# Designing a nanobody against a B box protein

Our target is a B box-type domain-containing protein from the archaeal class Thermoprotei. The sequence here may represent just one of its domains.

Target sequence: MAFKTRLCDICESRPAVLKCPSCGRWVCEEDFDYSKNLCVVCASTLCEICGLRPSIGYCRVCGRVGCEECLIQESTVSYVCRECAERLGLRLNSKRYRFRLK

Starting nanobody: QVQLVESGGGMVQPGGSLRLSCAASGFTYSAYKDSWVRRAPGKGPEWVSTINSVINMAYYADSVKGRFTISRDNAKNTLYLQMNSLKPEDTALYYCARRRLGSSSGGKYEHWGQGTQVTVSS

Predicted structure:
């Protein structure tokens, strides 16, 4: 019984049934995000704005984590998302031409 | 039933300190982000700080960096906000909020407390 019942690496309460392909954690069904095929920890590192790419940081105004396409670098140590930059009237360098590369 | 209950607010002079607590109960998941959000008189919600329960990483709004510290006590299932060098601008109703990791909610918090009042006045 014990050698066949591995507990989830995140909740430590439920049986682990899946291995995250990114971090290698063994997790229960509740701690696996099937839509992203990742454990919930790894899934939470994706951009909260677009959901497509890994996050590189967070918006200092709203707190959302975001990817290099969704965050605008404000300084060497801070980012602001486009929505918050527009709401506050900030003048920032645009990385928009990166979206046009194919 | 899930519940978040804030406490520790009060009146303090500028330059003073307070520690807010947020007791969590009834949650069945262990992977989440906890945040402090505040609402000053006549203003909308303003994010203050967030901590990730799994990797224990914390981050802060510019207005509070160096003055506020977010932390968790996992044994007590309690979130804290240590507020030092308080300013009149910090006067607000402070809420704690929790969001489950891996949610498709677009980063929005699913559970909120009722708030604790912090008043900084000379």
């Amino acid at each position: 019984m014990a050698f066949k019942t591995r507990l989830c690496d995140i909740c430590e309460s439920r049986p682990a049934v899946l291995k995250c392909p990114s971090c290698g954690r063994w997790v229960c069904e509740e701690d696996f995000d099937y839509s992203k095929n990742l454990c919930v920890v790894c899934a939470s590192t994706l951009c909260e704005i677009c959901g497509l790419r890994p996050s590189i940081g967070y918006c200092r105004v709203c707190g959302r984590v975001g990817c290099e396409e969704c965050l605008i670098q404000e300084s060497t140590v801070s980012y602001v998302c486009r929505e918050c930059a527009e709401r506050l009237g900030l003048r920032l360098n645009s990385k928009r031409y990166r979206f046009r590369l194919k | 039933q899930v519940q978040l209950v804030e406490s520790g607010g009060g009146m303090v002079q500028p330059g003073g300190s307070l520690r807010l607590s947020c007791a969590a109960s009834g949650f069945t998941y262990s992977a989440y982000k906890d945040s402090w959000v505040r609402r000053a008189p006549g203003k909308g919600p303003e994010w203050v700080s967030t901590i990730n329960s799994v990797i224990n990483m914390a981050y802060y709004a510019d207005s509070v960096k160096g003055r506020f510290t977010i932390s968790r006590d996992n044994a007590k299932n309690t979130l804290y906000l240590q507020m030092n060098s308080l300013k009149p601008e910090d006067t607000a109703l402070y809420y704690c909020a929790r969001r489950r990791l891996g949610s498709s909610s677009g980063g929005k918090y699913e559970h909120w407390g009722q708030g604790t009042q912090v008043t900084v006045s000379s």

The site on the target combines a helical patch (Val40, Val41, Ser44), a strand surface (Tyr58, Gly63, Arg64, Val65) and loops bearing charged residues such as Arg14, Glu30 and Glu48. Numbering runs sequentially along each chain, without an antibody scheme.

In the starting binder, Val54 and Leu101 cover the helical patch, while Trp47 and Tyr59 lie against the strands. The binder's Arg99 and Arg100 form salt bridges with target Glu48 and Glu30, respectively.

Every structure and binding effect here is computed, not measured. Each design changes the parent, meaning the best binder so far, and replaces it only by improving on it.

## The loops around the helix and Glu48

Problem: Does N52S, in CDR2, favour or disfavour binding to the target?

Solution: It is predicted to do neither. Asn52 only grazes target Ser44, and the shorter serine has no lasting partner. Elsewhere, binder Ser30 gains a hydrogen bond to target Arg14 and binder Trp47 reaches target Val61, while binder Leu101 leaves target Val40. These shifts may cancel out.

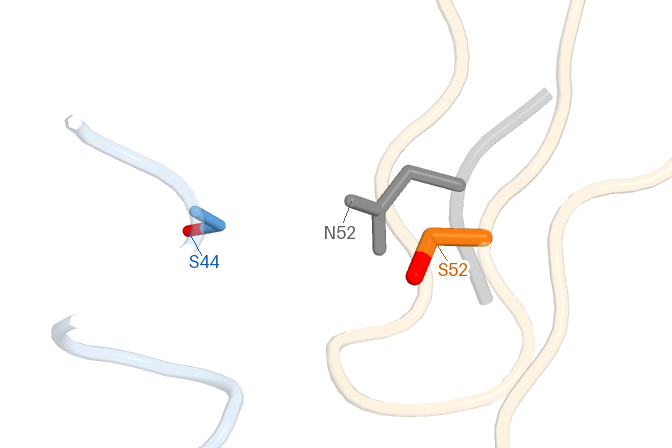
N52S beside target Ser44, with the old side chain gray, the new one orange and target residues blue. These views use one predicted model apiece and draw its polar contacts as dashes; the description keeps to bonds found in a majority of the models.

Problem: Does the CDR1 variant T28N retain less affinity than the parent?

Solution: No, its predicted affinity is about the same. Thr28 skims target Arg14, whereas asparagine makes no steady contact, so there seems little to lose here. A new contact between binder Lys108 and target Glu83 brings no evident benefit.

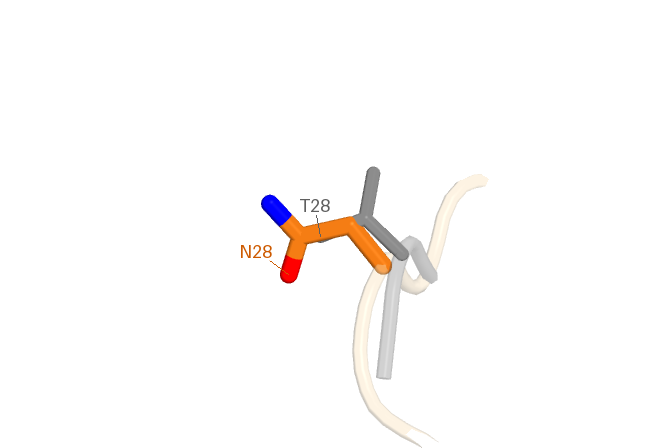
T28N, with the parent laid onto the new pose and no target residue near enough to draw.

Problem: Would A31D, in CDR1, disrupt binding?

Solution: Yes, modelled binding is severely disrupted. Ala31 sits lightly against target Ile10 and Val40. The variant cannot be placed reliably on the target, so its contacts are unknown, but a carboxylate would plausibly pay heavily for shedding water beside these hydrophobic residues.

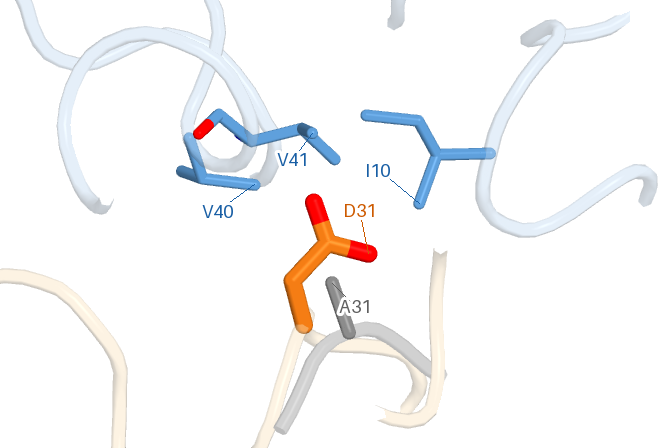
A31D laid onto the parent's pose, with target Ile10, Val40 and Val41.

Problem: Tell me whether R99H, in CDR3, affects how the binder binds.

Solution: It doesn't appear to in the prediction. Arg99 forms a salt bridge with target Glu48, which the shorter, mostly neutral histidine hardly reaches. That bridge therefore looks dispensable, though with nothing gained we keep arginine.

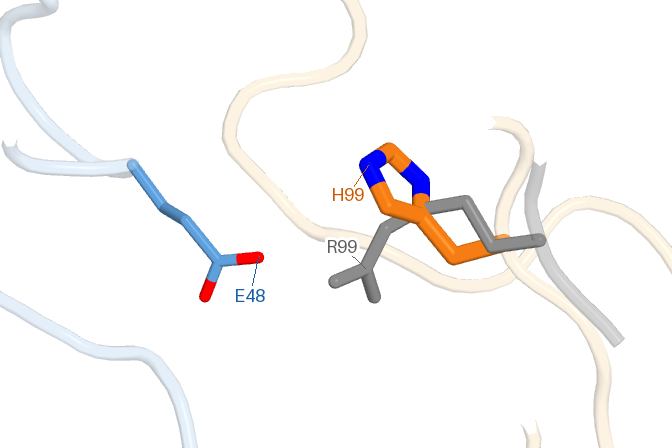
R99H beside target Glu48.

Problem: Can you tell me whether binding gets worse or better with L101I, in CDR3?

Solution: Most likely neither, as modelled. Isoleucine rests on target Val40 and Ser44 just as leucine does, suggesting that either aliphatic shape fits. Binder Ser30 adds a hydrogen bond to target Asp31, and binder Ala31 settles against target Val40, without a net advantage.

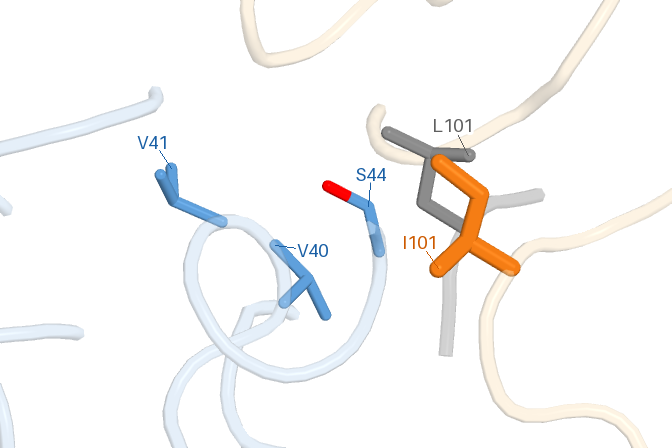
L101I with target Val40, Val41 and Ser44.

Problem: Is K33L, in CDR1, likely to make the binder stickier?

Solution: No, it is predicted to be less sticky. Lys33 has only glancing contact with target Glu48 and Val65, yet the leucine variant finds no convincing binding arrangement. Perhaps the positive charge matters near that glutamate, since electrostatic attraction does not require close packing.

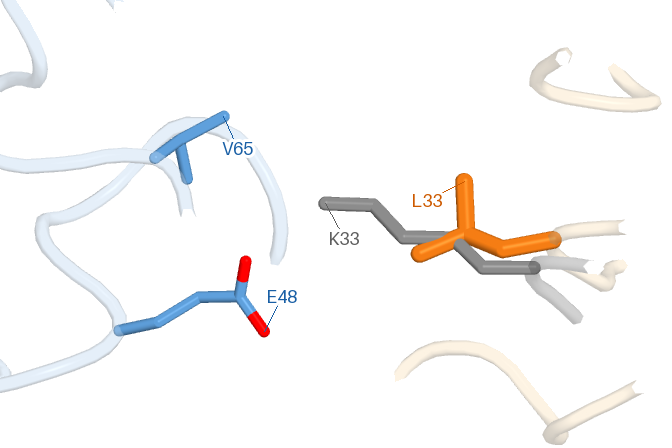
K33L with target Glu48 and Val65.

## The Val40 and Val41 patch and beyond

Problem: Comment on whether V54I, in CDR2, favours or disfavours binding.

Solution: By computation, it does neither. Val54 lies against target Val41. Isoleucine, one carbon larger, keeps that contact and extends to target Ile10. There is evidently room for it, but covering more hydrophobic surface does not automatically improve a design.

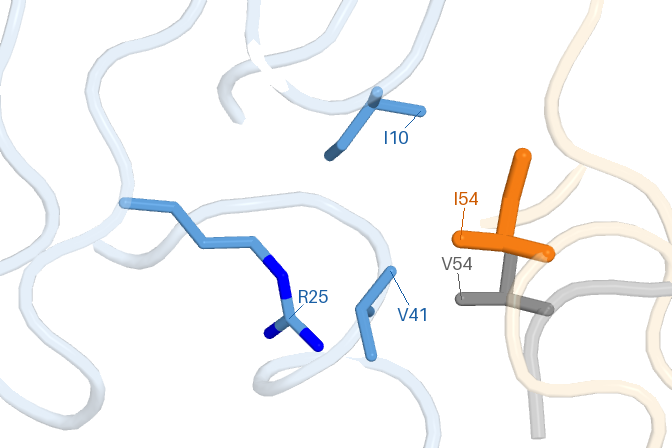
V54I with target Ile10, Arg25 and Val41.

Problem: Does the CDR3 variant E110D hold less affinity than the parent?

Solution: No, it is expected to hold about the same. Neither residue touches the target steadily, and shortening the side chain preserves its negative charge, so the target probably sees little difference.

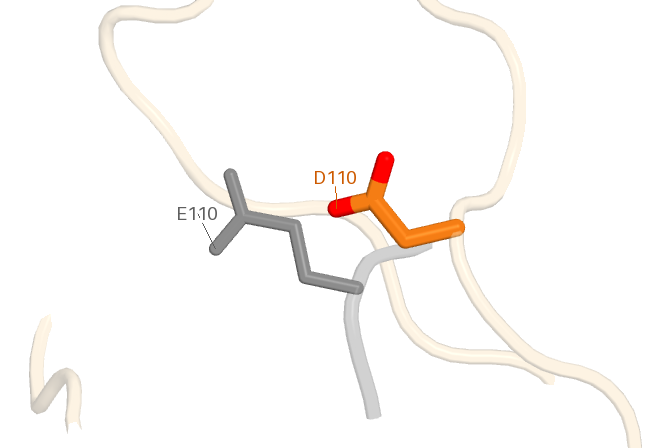
E110D, with no target residue close enough to show.

Problem: Would G102M, in CDR3, disrupt binding?

Solution: No, predicted binding looks undisturbed. Gly102 brushes target Asp33 and Val40, and methionine lays its flexible, nonpolar side chain on that valine. The position can apparently accommodate a side chain, although this one earns no place in the parent.

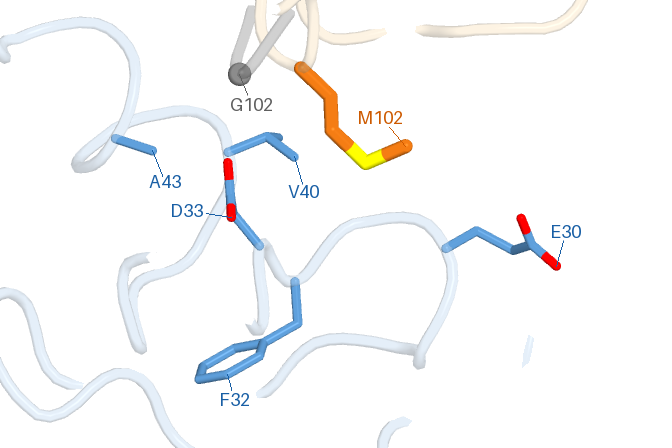
G102M with target Glu30, Phe32, Asp33, Val40 and Ala43.

Problem: Tell me whether A31W in CDR1, together with N52H in CDR2, affects binding.

Solution: It seems to: computed binding weakens. In the parent, Ala31 just reaches target Ile10 and Val40, and Asn52 just reaches target Ser44. With both enlarged, no trustworthy complex emerges. Crowding by the new rings is a reasonable guess, but we cannot blame either change alone.

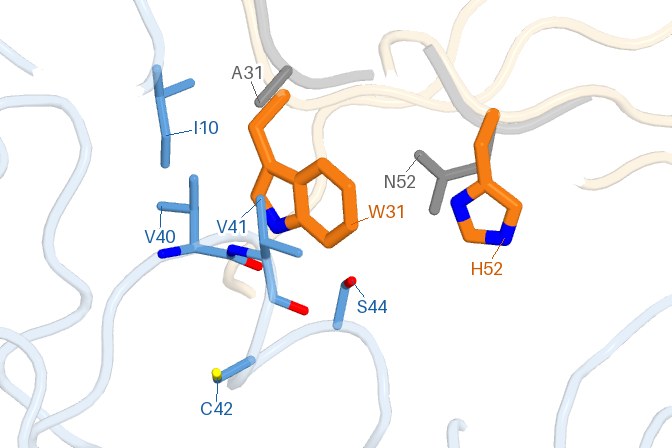
A31W and N52H laid onto the parent's pose, with target Ile10, Val40, Val41 and Ser44.

Problem: Does binding get worse or better with the CDR3 pair L101Y and G102S?

Solution: Worse, the prediction suggests. The parent's Leu101 covers target Val40 and Ser44, while its Gly102 skims target Asp33 and Val40. The variant's placement is uncertain. Tyrosine may be too bulky for the helical patch, or serine may reshape the loop, and this pair cannot separate the two.

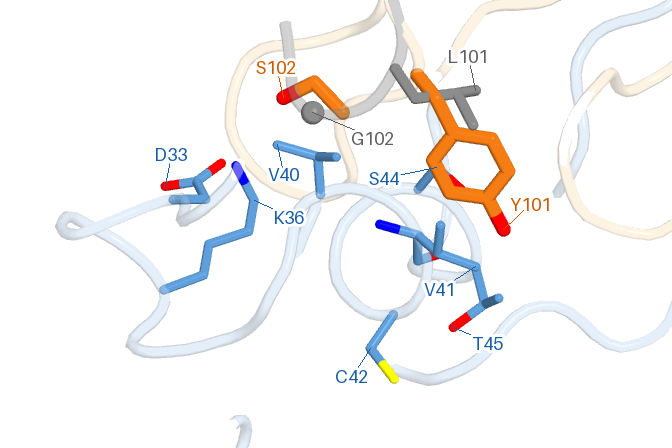
L101Y and G102S laid onto the parent's pose, near target Asp33, Val40 and Ser44.

Problem: Is S30Y, in CDR1, likely to make the binder stickier?

Solution: No, predicted binding is essentially unchanged. Ser30 scarcely meets target Ile10 and Cys11. Tyrosine spreads over target Cys11, Arg14 and Asp31, hydrogen bonding to the aspartate, and binder Val54 gains contact with target Val40. The contacts do not explain why this brings no benefit.

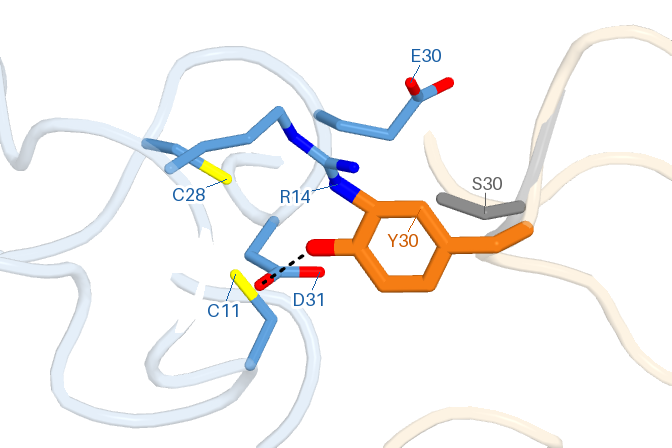
S30Y, with the parent laid onto the new pose, near target Cys11, Arg14 and Asp31.

## CDR2 and neighbouring CDR1

Problem: Does Y59E, in CDR2, favour or disfavour binding?

Solution: Neither, according to the prediction. Tyr59 lies against target Tyr58 and Val65 and hydrogen bonds to the backbone of target Gly63. Glutamate gives all this up, so the tyrosine seems to contribute less than its contacts suggest.

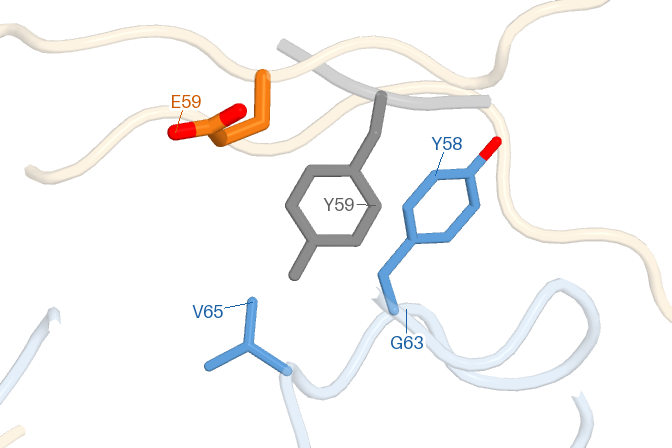
Y59E with target Tyr58, Gly63 and Val65.

Problem: Does the CDR2 variant A58M retain less affinity than the parent?

Solution: No, computed affinity stays level. Neither alanine nor methionine engages the target. Next door, binder Tyr59 loses its hydrogen bond to target Gly63, again at no apparent cost. Our parent is still the starting nanobody.

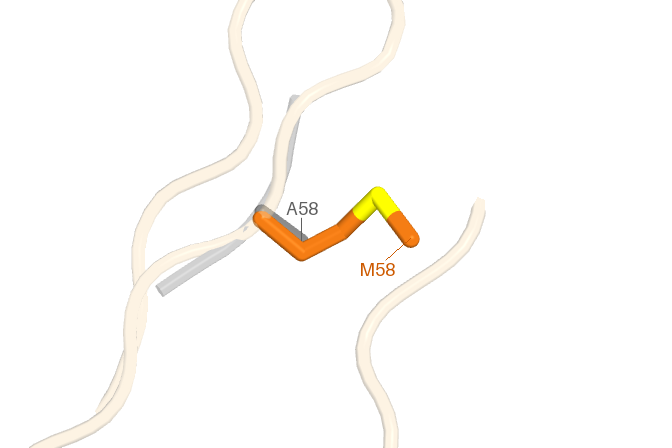
A58M, with the parent laid onto the new pose and no target residue in drawing range.

Problem: Would S53G, in CDR2, disrupt binding?

Solution: No, it enhances predicted binding, and this design becomes the parent. Neither serine nor glycine has a steady partner on the target, so contacts offer no explanation. Glycine allows backbone angles that other residues resist, which might let the loop sit more comfortably.

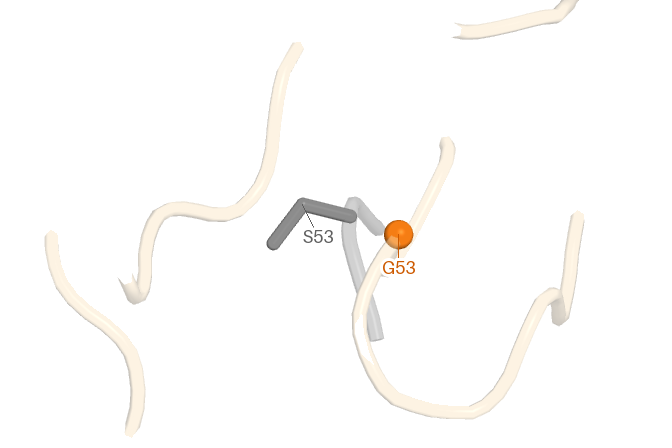
S53G, with no target residue near enough to draw.

Problem: Tell me whether adding A31L, in CDR1, affects binding.

Solution: It seems to: modelled binding weakens, so alanine stays. Ala31 lightly touches target Ile10, Asp31 and Val40. Leucine presses on that valine, but binder Leu101 loses its own contact there, and binder Tyr59 loses its bond to target Gly63. Taken with A31D and the pair containing A31W, this suggests that position 31 needs to stay small.

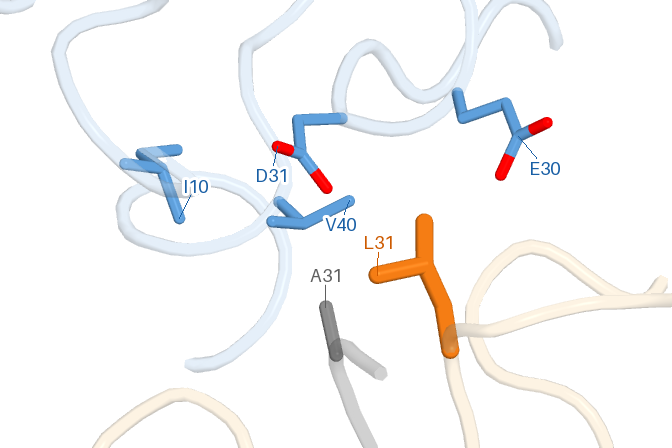
A31L with target Ile10, Glu30, Asp31 and Val40.

Problem: Can you tell me, please, whether binding gets worse or better with S30I in CDR1 plus Y59H in CDR2?

Solution: Most likely neither, as computed, so the parent stands. Position 30 trades a faint contact with target Cys11 for one with target Ile10. Histidine keeps the tyrosine's contact with target Tyr58 but not its bond to target Gly63. Binder Asn52 gains a hydrogen bond to target Ser44, and these small differences may balance.

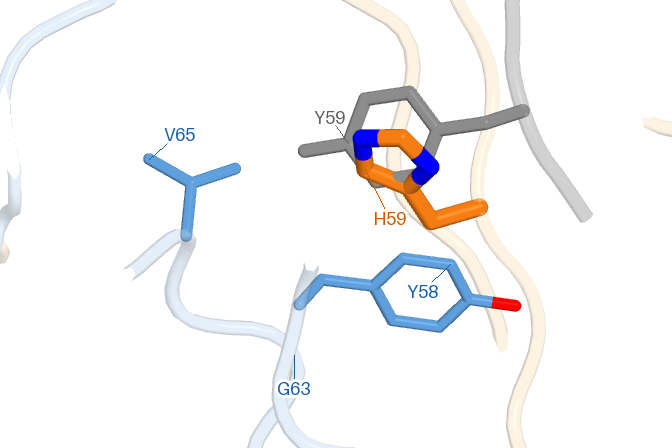
Y59H with target Tyr58, Gly63 and Val65.

## CDR3 and the strand surface

Problem: Is G107D, in CDR3, likely to make the binder stickier?

Solution: Yes, it is predicted to be stickier, and G107D joins S53G in the parent. Gly107 grazes target Glu48 and Arg64, and aspartate grazes only the glutamate, which hardly explains a gain. However, the binder shifts: its Asn52 hydrogen bonds to target Ser44, its Val54 meets target Val40, and its Ile55 rests on target Ser44, while its Tyr59 releases target Gly63. The benefit may come from this closer fit of CDR2 against the helix.

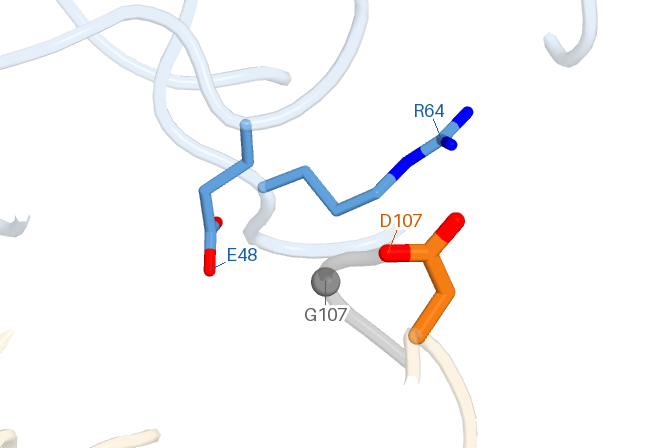
G107D with target Glu48 and Arg64.

Problem: Comment on whether Y59L in CDR2, together with G102P in CDR3, favours or disfavours binding.

Solution: The pair favours predicted binding, and both changes are kept. Leucine preserves the tyrosine's contact with target Tyr58 but lets go of target Val65. Where glycine skims target Glu30, Phe32, Asp33 and Val40, proline nestles against the last two. Binder Asp107 now also lies against target Arg64. Proline may stiffen CDR3 in a useful shape, but neither change is tested alone, so the credit belongs to the pair.

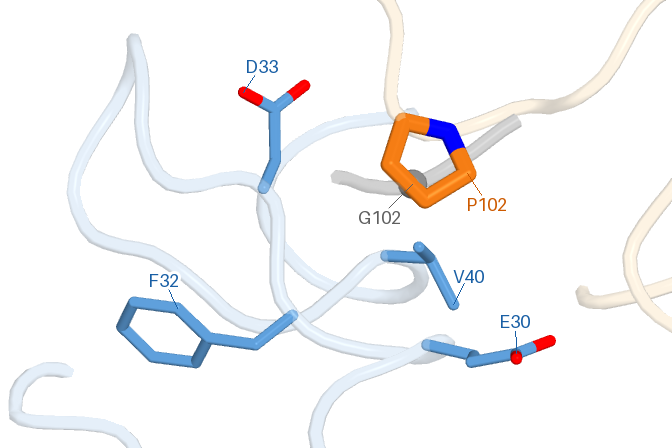
G102P with target Glu30, Phe32, Asp33 and Val40.

## The whole interface

The best design carries S53G, Y59L, G102P and G107D. It is predicted to bind far better than the starting nanobody, with moderate confidence in the modelled interface.

Final sequence: QVQLVESGGGMVQPGGSLRLSCAASGFTYSAYKDSWVRRAPGKGPEWVSTINGVINMALYADSVKGRFTISRDNAKNTLYLQMNSLKPEDTALYYCARRRLPSSSGDKYEHWGQGTQVTVSS

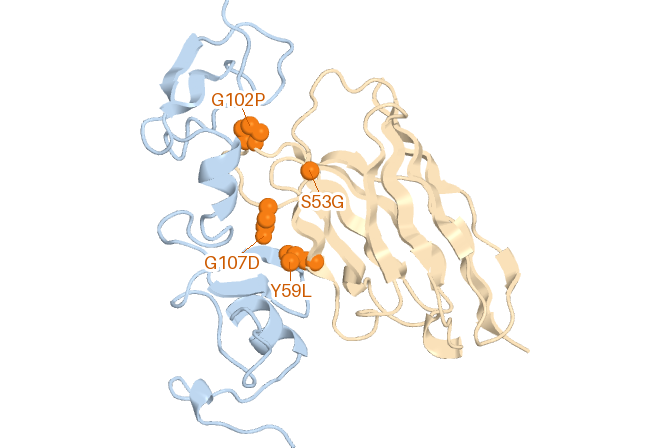
The final complex, with the target pale blue, the binder pale orange and side chains that differ from the start as orange spheres.

So what does this target want from a binder? At the helix, the predictions favour compact nonpolar side chains. Binder Val54, Ile55 and Pro102 together cover target Val40 and Val41, while binder Asn52 hydrogen bonds to target Ser44. Glycine is preferred over serine at binder position 53, possibly for its backbone freedom.

Along the strands, the binder's aromatic Trp47 spans target Tyr58 and Arg60 through Gly63. Target Tyr58 also meets binder Leu59 and forms hydrogen bonds with the binder's Lys65 and Tyr60 backbone. Binder position 59 appears tolerant and needs no ring.

The favoured design also matches charges. Binder Lys33 and Arg99 form salt bridges with target Glu48, and binder Asp107 forms one with target Arg64. Of the two positive residues, Lys33 seems the more important to keep.

The predictions argue against charge or bulk at binder position 31, against leucine in place of Lys33, and against combining L101Y with G102S. They give little reward for simply enlarging side chains to add contacts, and favour a binder with a small residue at 31, complementary charges, and CDR2 and CDR3 seated closely on the helix.